Client: The target is a DUF424 domain-containing protein from unclassified Candidatus Micrarchaeota.

Its sequence is: MKTTSARSDDMYLKLHEQGKDRVIALCDRELLGGIFKQGQLCLDLKKHRSFYEGELCTEEEAMPKLEGFASINAVGKKSISFLKKAGLLKGLGILIQGVPHAQVYRVKI

The starting antibody Fv, numbered sequentially along each chain, is: VH: QVQLQQSGAELMKPGASVKISCKATGYILKYYATAWVKQRPGHGLEWIGEIIAFFDIINYNEKFKGKATFTADTSSNTAYMQLSSLTSEDSAVYYCARLPRYGESGGYWGQGTTLTVSS VL: DIQMTQTTSSLSASLGDRVTISCRASQDVDGEVNWYQQKPDGTVKLLIYYADRLESGVPSRFSGSGSGTDYSLTISNLEQEDIATYFCQQSFSIPDTFGGGTKLEIK

A model of the two together, with the target as the first chain:
Amino acid sequence: MKTTSARSDDMYLKLHEQGKDRVIALCDRELLGGIFKQGQLCLDLKKHRSFYEGELCTEEEAMPKLEGFASINAVGKKSISFLKKAGLLKGLGILIQGVPHAQVYRVKI
Amino acid sequence: QVQLQQSGAELMKPGASVKISCKATGYILKYYATAWVKQRPGHGLEWIGEIIAFFDIINYNEKFKGKATFTADTSSNTAYMQLSSLTSEDSAVYYCARLPRYGESGGYWGQGTTLTVSS
Amino acid sequence: DIQMTQTTSSLSASLGDRVTISCRASQDVDGEVNWYQQKPDGTVKLLIYYADRLESGVPSRFSGSGSGTDYSLTISNLEQEDIATYFCQQSFSIPDTFGGGTKLEIK
């Protein structure tokens, strides 16, 4: 029915370091290069390809790479599901043409 | 086998503090939220909050801010909850738990720790 | 806070019966509802997660259903060991909240 290898490589992960801050971009593999619009909202993964197109990861491979994040920008059901399972995200993100998008910020003290 | 083992029953005086431990076996605790839940006789279950040690994230139920403090020791795979300024209202059974998140399987509960605060 | 309401606080049924325990959320929780069994000795076990998914090792006579605000746990072919209190719980929004529980007794 399905191979474990194909399903386990579901997300792009890209680390962006801005000064001391770790900004992580997550994007479902199949969404990269897509453009999604709903009303005034536009999610342009073609224009922003370089922000999201990084290392292709399973959830298990991605988890340790999230250590010390300042923020995570995530697009797609699989990426959002991963963040919710990790306890980093509750509730609904923003849906644009059925594609969820969310920002997660780590609260500093 | 996944197991959460809690420290034993406590008998405390008002105004004291107590620390309850929760040792996980069968998984690496820091990667999962460890929740704490209060159950009083004749009451339901109350979520006190959770700690996700890997991310340094602690979420408290607003009702328990200032009462409960969570910590974790990743080297011993153990989570802790401290309750401060004890009153008779703190007499309860306290559970630690790993609760399922979203569509993730695997929910596990400790055996419970009975706290009695006597005047 | 999201209130989880179990309107039936206690239930009495016979061995072999089918019972349904209802749970209503005060707002849509997008299927993020779990069901727990608490035995009389205080032991708590997960039965159902994400509304309708059976936890490993739980007998198939347990099932869950629902969406939006309305959820239920069904126990078919009741056995003596099913004497327990059953709780629903939402994990959609902080704080997590539990239903008041439904105590099941077998005649």
């Amino acid at each position: 029915m399905k191979t474990t290898s194909a399903r386990s490589d579901d997300m792009y992960l890209k680390l962006h370091e801005q000064g001391k801050d770790r900004v992580i971009a997550l994007c479902d593999r199949e969404l990269l290069g897509g453009i999604f619009k709903q009303g005034q909202l536009c999610l342009d993964l073609k224009k922003h390809r370089s922000f999201y197109e990084g290392e292709l990861c399973t959830e298990e491979e991605a988890m340790p790479k999230l250590e010390g994040f300042a923020s995570i920008n995530a697009v797609g059901k699989k990426s959002i599901s991963f963040l919710k399972k990790a306890g980093l995200l509750k509730g609904l993100g923003i849906l644009i043409q059925g594609v969820p998008h969310a920002q997660v910020y780590r609260v500093k003290i | 086998q996944v197991q959460l083992q809690q420290s034993g029953a406590e008998l405390m005086k008002p105004g004291a503090s107590v620390k309850i431990s929760c040792k996980a076996t069968g998984y690496i605790l820091k990667y999962y939220a460890t929740a704490w839940v209060k159950q009083r006789p004749g009451h339901g279950l109350e979520w006190i909050g959770e700690i996700i040690a890997f991310f340094d994230i602690i979420n408290y139920n607003e009702k328990f801010k200032g009462k409960a403090t969570f910590t974790a020791d990743t080297s011993s795979n153990t989570a802790y909850m401290q309750l401060s300024s004890l009153t008779s209202e703190d007499s309860a059974v306290y559970y630690c738990a790993r609760l399922p998140r979203y569509g993730e399987s695997g929910g596990y509960w400790g055996q419970g720790t009975t706290l009695t605060v006597s005047s | 806070d999201i209130q989880m309401t179990q309107t039936t606080s206690s239930l009495s049924a016979s061995l072999g019966d089918r019972v349904t325990i209802s749970c209503r959320a005060s707002q849509d929780v997008d299927g993020e509802v779990n069901w727990y069994q608490q035995k009389p000795d205080g032991t708590v076990k997960l039965l159902i997660y994400y509304a309708d998914r059976l936890e490993s090792g739980v007998p198939s006579r347990f099932s869950g259903s629902g969406s939006g605000t309305d959820y239920s746990l069904t126990i078919s072919n009741l056995e003596q060991e099913d004497i327990a209190t059953y709780f629903c719980q939402q994990s959609f929004s902080i704080p997590d909240t539990f239903g008041g529980g439904t105590k099941l007794e077998i005649k």

Consultant: Every structure and change in binding I describe is a prediction, and none is a measurement.

Client: What does F to R at position 54 of the heavy chain do?

Consultant: Predicted binding is improved. Heavy F54, in CDR-H2, lies against the target's M63, P64 and E67. Arginine gives up M63 and P64, but stays against E67 and forms a salt bridge with it. A positive side chain probably suits this acidic neighbour better than a nonpolar ring does. Elsewhere, heavy F55 gains contact with target E67 and heavy R101 gains a hydrogen bond to the backbone of target A86, although heavy E104 comes near the like charge of target E59. This variant becomes the template, the design on which further substitutions are made.

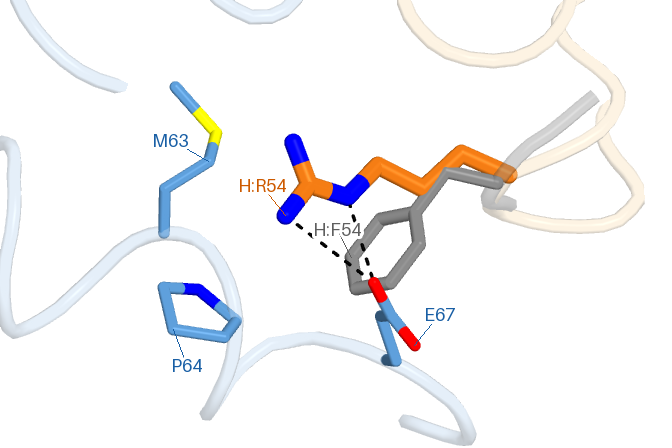
F to R at heavy position 54, with the old side chain in gray, the new one in orange, and target M63, P64 and E67 in blue. In every panel, a dashed line is a polar contact in that particular model; the text counts only contacts that most of the models share.

Client: And F to S at heavy position 55?

Consultant: That is expected to hurt badly. The ring of heavy F55, also in CDR-H2, sits among target M63, L66, E67, F69 and L88, a mostly hydrophobic patch. Serine hydrogen-bonds to the backbone of L66 and still meets F69, but loses the other contacts, and heavy R101 loses its hydrogen bonds to the target backbone at K85 and A86. A small polar group apparently cannot replace that much nonpolar surface. The template keeps F55.

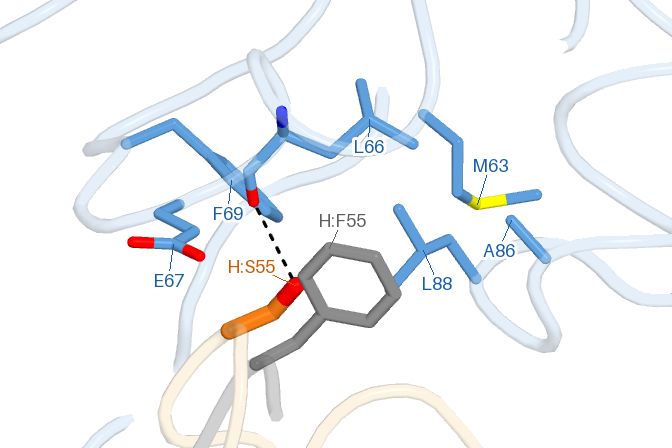
F to S at heavy position 55, with target M63, L66, E67, F69, A86 and L88.

Client: How does D to F at light position 30 fare?

Consultant: It is expected to help. Light D30, in CDR-L1, only grazes target L92, whereas phenylalanine rests against it. The likely reason for the gain is that a ring offers leucine a hydrophobic partner, which a short, charged side chain cannot. Light F30 joins the template.

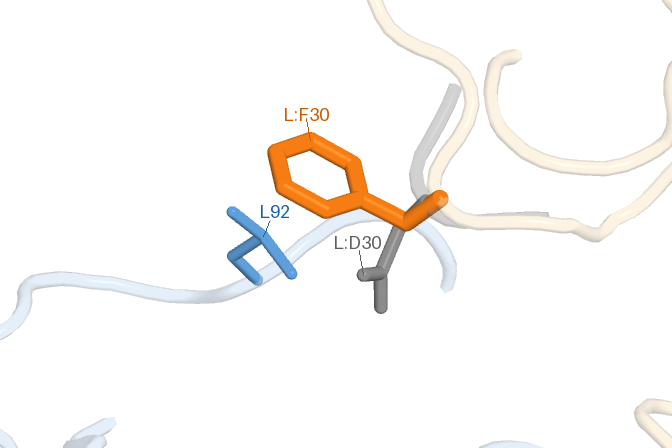
D to F at light position 30, with target L92.

Client: What about S to I at light position 91?

Consultant: Predicted binding is essentially unchanged. Light S91, in CDR-L3, has only marginal contact with target K90. With isoleucine there is a hydrogen bond to K90, but it comes from the binder's backbone, and the larger side chain appears to add little of its own. The template retains serine.

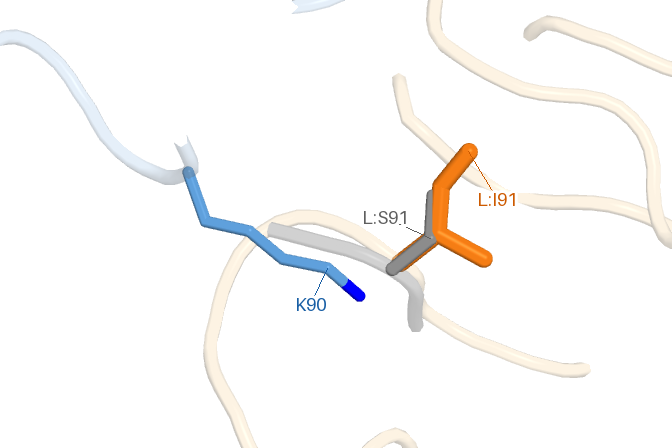
S to I at light position 91, with target K90.

Client: What happens with R to L at heavy position 101?

Consultant: This leaves predicted binding about the same. Heavy R101, in CDR-H3, lies along target K85 and A86 and hydrogen-bonds to their backbone. Leucine merely brushes the target from K84 to G87, while a salt bridge appears between heavy D56 and target R106. Either that bridge offsets the loss or the arginine's contacts are worth little overall, perhaps because its positive charge sits near target lysines. The substitution is not carried forward.

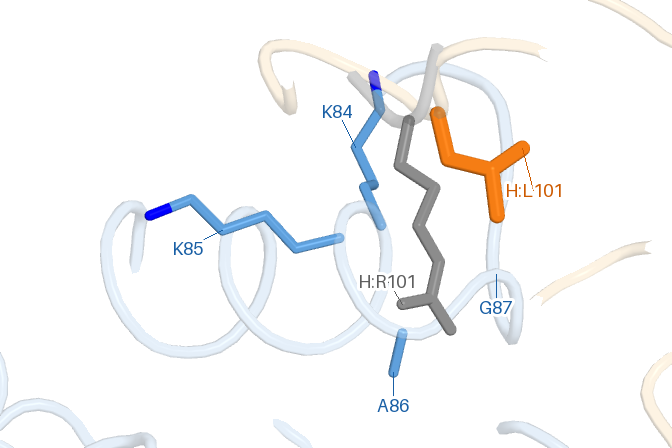
R to L at heavy position 101, with target K84, K85, A86 and G87.

Client: Suppose the heavy chain takes E to N at position 50, F to T at position 55 and Y to R at position 102 together?

Consultant: Predicted binding is greatly reduced. The variant cannot be placed on the target reliably, so only the old contacts offer clues. Heavy E50, in CDR-H2, has no stable target partner, but heavy F55 covers the hydrophobic patch, and heavy Y102, in CDR-H3, leans on the target helix at S81, K84 and K85. Threonine may be too small for the patch, and arginine may be repelled by those lysines. No substitution can be blamed individually, and the template stands.

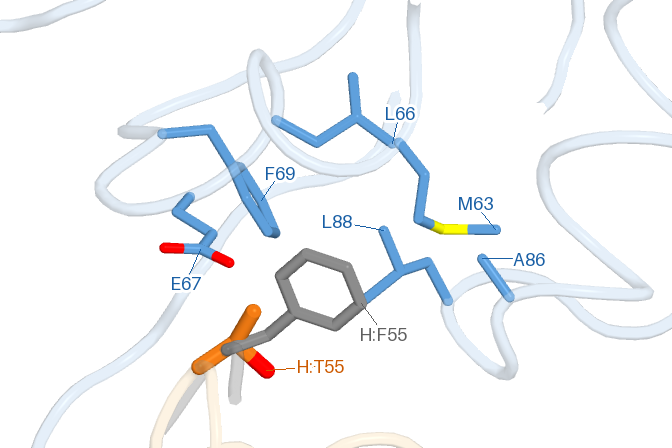
F to T at heavy position 55, with the variant laid onto the template's pose beside target M63, L66, E67, F69, A86 and L88.

Client: What does S to D at light position 91 give?

Consultant: No real change in binding is predicted. An aspartate near target K90 could in principle form a salt bridge, but it only skims the lysine, as serine does. Heavy R101 meanwhile gains contact with target K84 and loses its hydrogen bond to the backbone of K85. Since neither isoleucine nor aspartate makes a difference, this side chain seems peripheral. Light S91 stays.

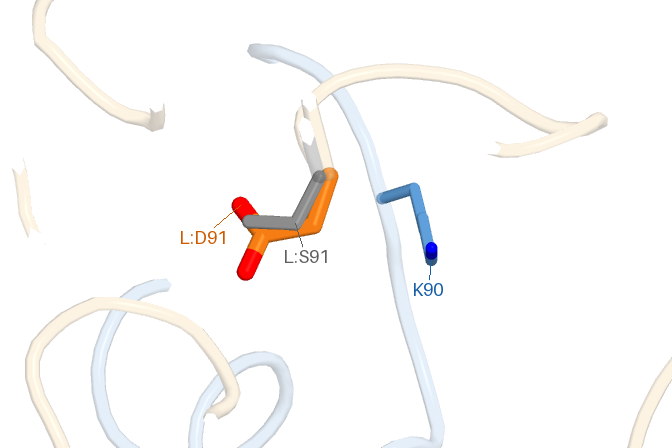
S to D at light position 91, with target K90.

Client: And I to Y at heavy position 57?

Consultant: This improves predicted binding. Heavy I57, in CDR-H2, touches target L88 and R106. Tyrosine keeps both, extends to target F69 and V104, and hydrogen-bonds to the backbone of L88. Heavy D56 also gains a salt bridge with target R106. Tyrosine plausibly fits because its ring covers more hydrophobic surface while its hydroxyl can pair with a polar backbone group. Heavy Y57 enters the template.

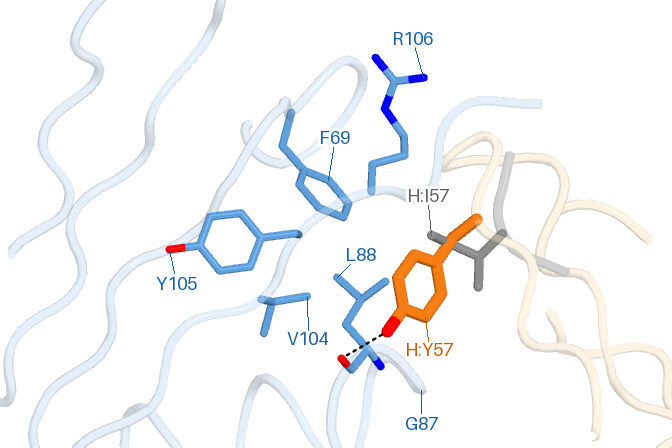
I to Y at heavy position 57, with target F69, G87, L88, V104, Y105 and R106.

Client: Take F to W at heavy position 55, Y to E at heavy position 57 and F to Y at light position 30. What follows?

Consultant: Together they are expected to hurt a great deal. Heavy W55 retains the phenylalanine's partners and adds a hydrogen bond to the backbone of target A86, and light Y30 still meets target L92. Heavy E57, however, holds none of the tyrosine's contacts, and heavy R54 no longer fits closely against target E67. Losing the ring at position 57 is the most visible suspect, though a cost from the bulkier tryptophan or from light Y30 cannot be excluded. None of them is kept.

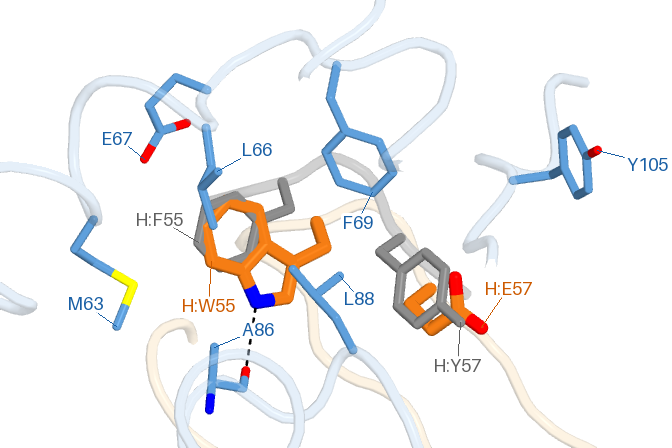
F to W at heavy position 55 and Y to E at heavy position 57, with target M63, L66, E67, F69, A86, L88 and Y105.

Client: How about Y to H at heavy position 102, with F to P at light position 92 and S to Y at light position 93?

Consultant: Predicted binding is sharply reduced. Heavy H102 stays against target K84 and K85 and hydrogen-bonds to S81. In CDR-L3, light P92 preserves the main-chain hydrogen bond with target G91 but loses the ring's contact with G91 and L92. Light Y93, like the serine, hardly reaches target K90. Heavy E50 gains a salt bridge with K90 and heavy Y60 meets target I109, evidently without compensating. The loss of the F92 ring and the smaller ring at heavy 102 may both matter, but this variant cannot separate the causes. The template stays as it is.

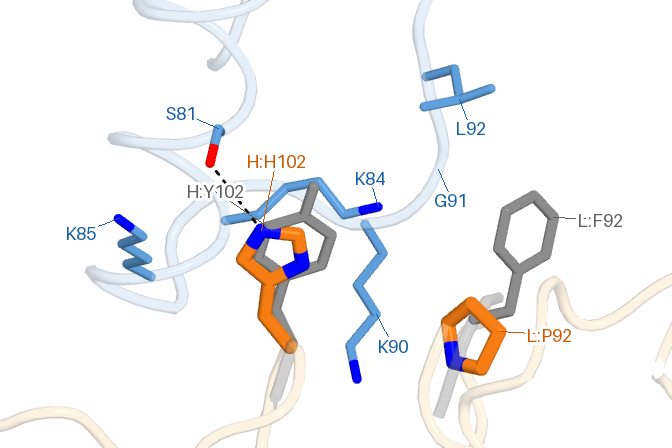
Y to H at heavy position 102 and F to P at light position 92, with target S81, K84, K85, K90, G91 and L92.

Client: What comes of R to G at heavy position 54, F to P at light position 30 and D to K at light position 96?

Consultant: A large reduction in binding is predicted. No trustworthy arrangement of the complex emerges, so the new contacts are unknown. In the template, heavy R54 pairs with target E67, light F30 rests on target L92, and light D96, in CDR-L3, forms a salt bridge with target K90. Glycine cannot make a salt bridge, proline restricts the loop, and lysine at 96 would face another positive charge. Any of these could contribute, and the variant is set aside.

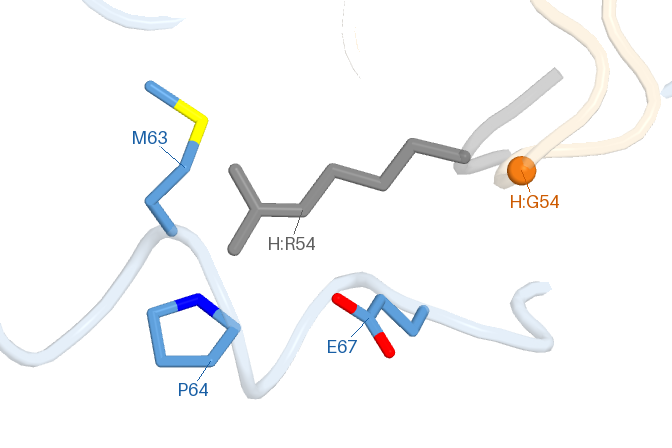
R to G at heavy position 54, with the variant laid onto the template's pose beside target M63, P64 and E67.

Client: What about I to T at heavy position 28, R to P at heavy position 101 and F to D at light position 30?

Consultant: Predicted binding is improved, although the contacts do not explain why. Heavy position 28, in CDR-H1, has no lasting target contact with either residue. Heavy R101 only brushes target K84 and G87 in this template, and proline only brushes K85. Light D30 restores the starting residue and gives up the close contact with target L92, even though the opposite substitution, made alone, is expected to help. Proline might steady CDR-H3, but that is conjecture, and the credit belongs to the combination. All three pass into the template.

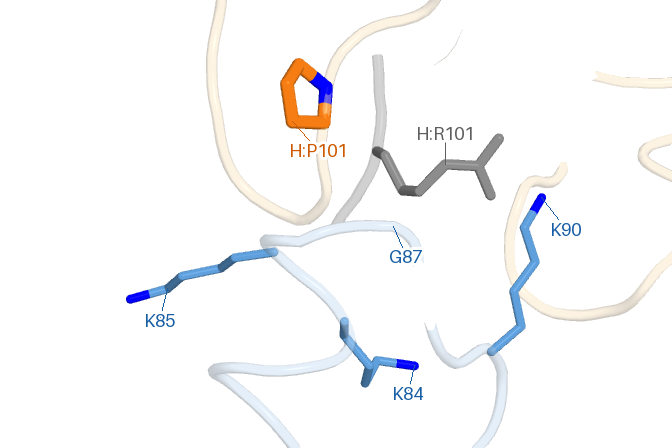
R to P at heavy position 101, with target K84, K85, G87 and K90.

Client: How does F to L at heavy position 55 compare?

Consultant: It is expected to hurt. Leucine keeps contact with target L66, E67 and L88 but loses M63 and F69. A new hydrogen bond between heavy N59 and target K108 does not appear to make up for that. Being hydrophobic seems insufficient here, as the patch probably needs the breadth of the phenylalanine ring. Heavy F55 remains.

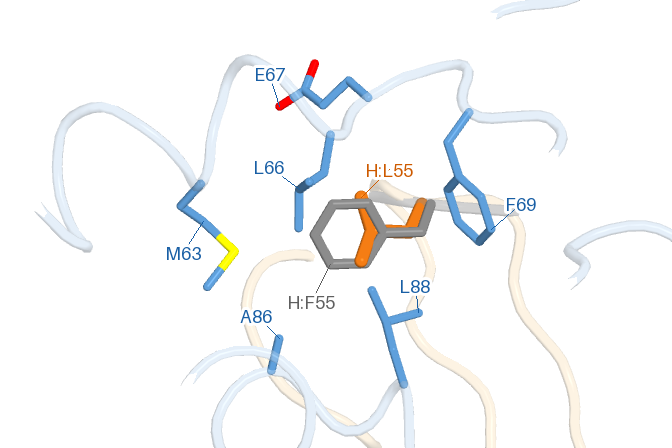
F to L at heavy position 55, with target M63, L66, E67, F69, A86 and L88.

Client: And Y to R at heavy position 57?

Consultant: Predicted binding is reduced. Arginine still touches target L88 and hydrogen-bonds to its backbone, but the contacts with target F69, V104 and R106 disappear. This suggests that the hydrogen bond alone does not account for the tyrosine's value, and a positive charge may also sit poorly near R106. The template keeps Y57.

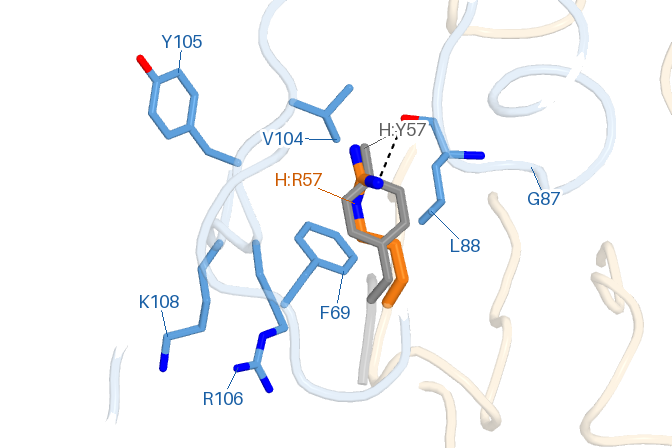
Y to R at heavy position 57, with target residues including F69, L88, V104, R106 and K108.

Client: What does Y to D at heavy position 57 do?

Consultant: This too reduces predicted binding. Aspartate keeps only the contact with target L88, loses the hydrogen bond, and forms no salt bridge with target R106 despite its opposite charge. With either charge falling short, the missing ring is the likelier common cause. Tyrosine is retained.

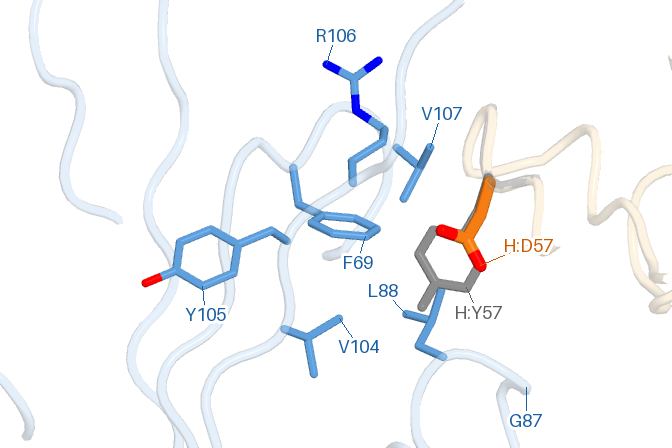
Y to D at heavy position 57, with target residues including F69, L88, V104 and R106.

Client: Which design comes out best overall?

Consultant: The current template, whose predicted binding is greatly improved over the start and whose interface is modelled with confidence. Its heavy chain carries I to T at position 28, F to R at position 54, I to Y at position 57 and R to P at position 101. Its light chain is back to the starting sequence.

The full sequence is: VH: QVQLQQSGAELMKPGASVKISCKATGYTLKYYATAWVKQRPGHGLEWIGEIIARFDYINYNEKFKGKATFTADTSSNTAYMQLSSLTSEDSAVYYCARLPPYGESGGYWGQGTTLTVSS VL: DIQMTQTTSSLSASLGDRVTISCRASQDVDGEVNWYQQKPDGTVKLLIYYADRLESGVPSRFSGSGSGTDYSLTISNLEQEDIATYFCQQSFSIPDTFGGGTKLEIK

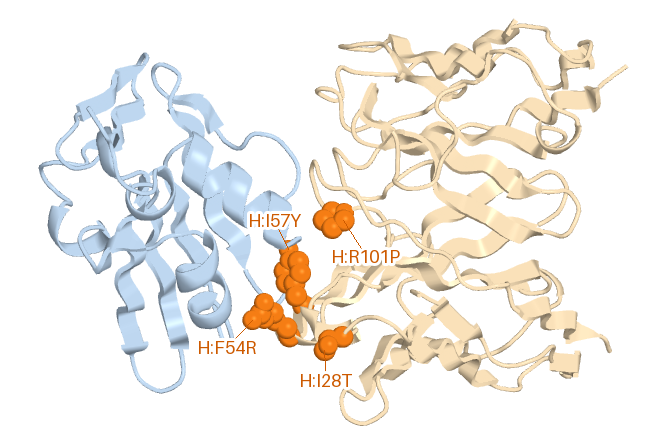
The whole final complex, with the target in pale blue, the binder in pale orange, and side chains that differ from the start as orange spheres.

Client: So what does this target want from a binder?

Consultant: The predictions favor aromatic rings in CDR-H2 with complementary charges around them. Phenylalanine at heavy 55 spans target M63, L66, F69 and L88. Tyrosine at heavy 57 extends that coverage to target V104 and R106, and arginine at heavy 54 pairs with target E67. These preferences have the firmest support, because single substitutions test them.

The modelled interface also places heavy Y102 against the target helix at S81, K84 and K85, and light F92 against target G91 and L92, while light D96 pairs with target K90. Keeping those rings and that acid looks prudent, though they change only in combined variants. Other positions are supported by contacts alone: acidic heavy D56 and light E32 pair with target R106 and K84 respectively, and nonpolar heavy I52 and light I94 lie against target G87 and K90.

There appears to be more freedom at light 91 and heavy 101. Phenylalanine at light 30 is expected to help on its own, yet the best design does without it. The predictions argue against shrinking heavy 55, against replacing the ring at heavy 57 with either charge and, more tentatively, against pointing positive side chains at the target's lysines.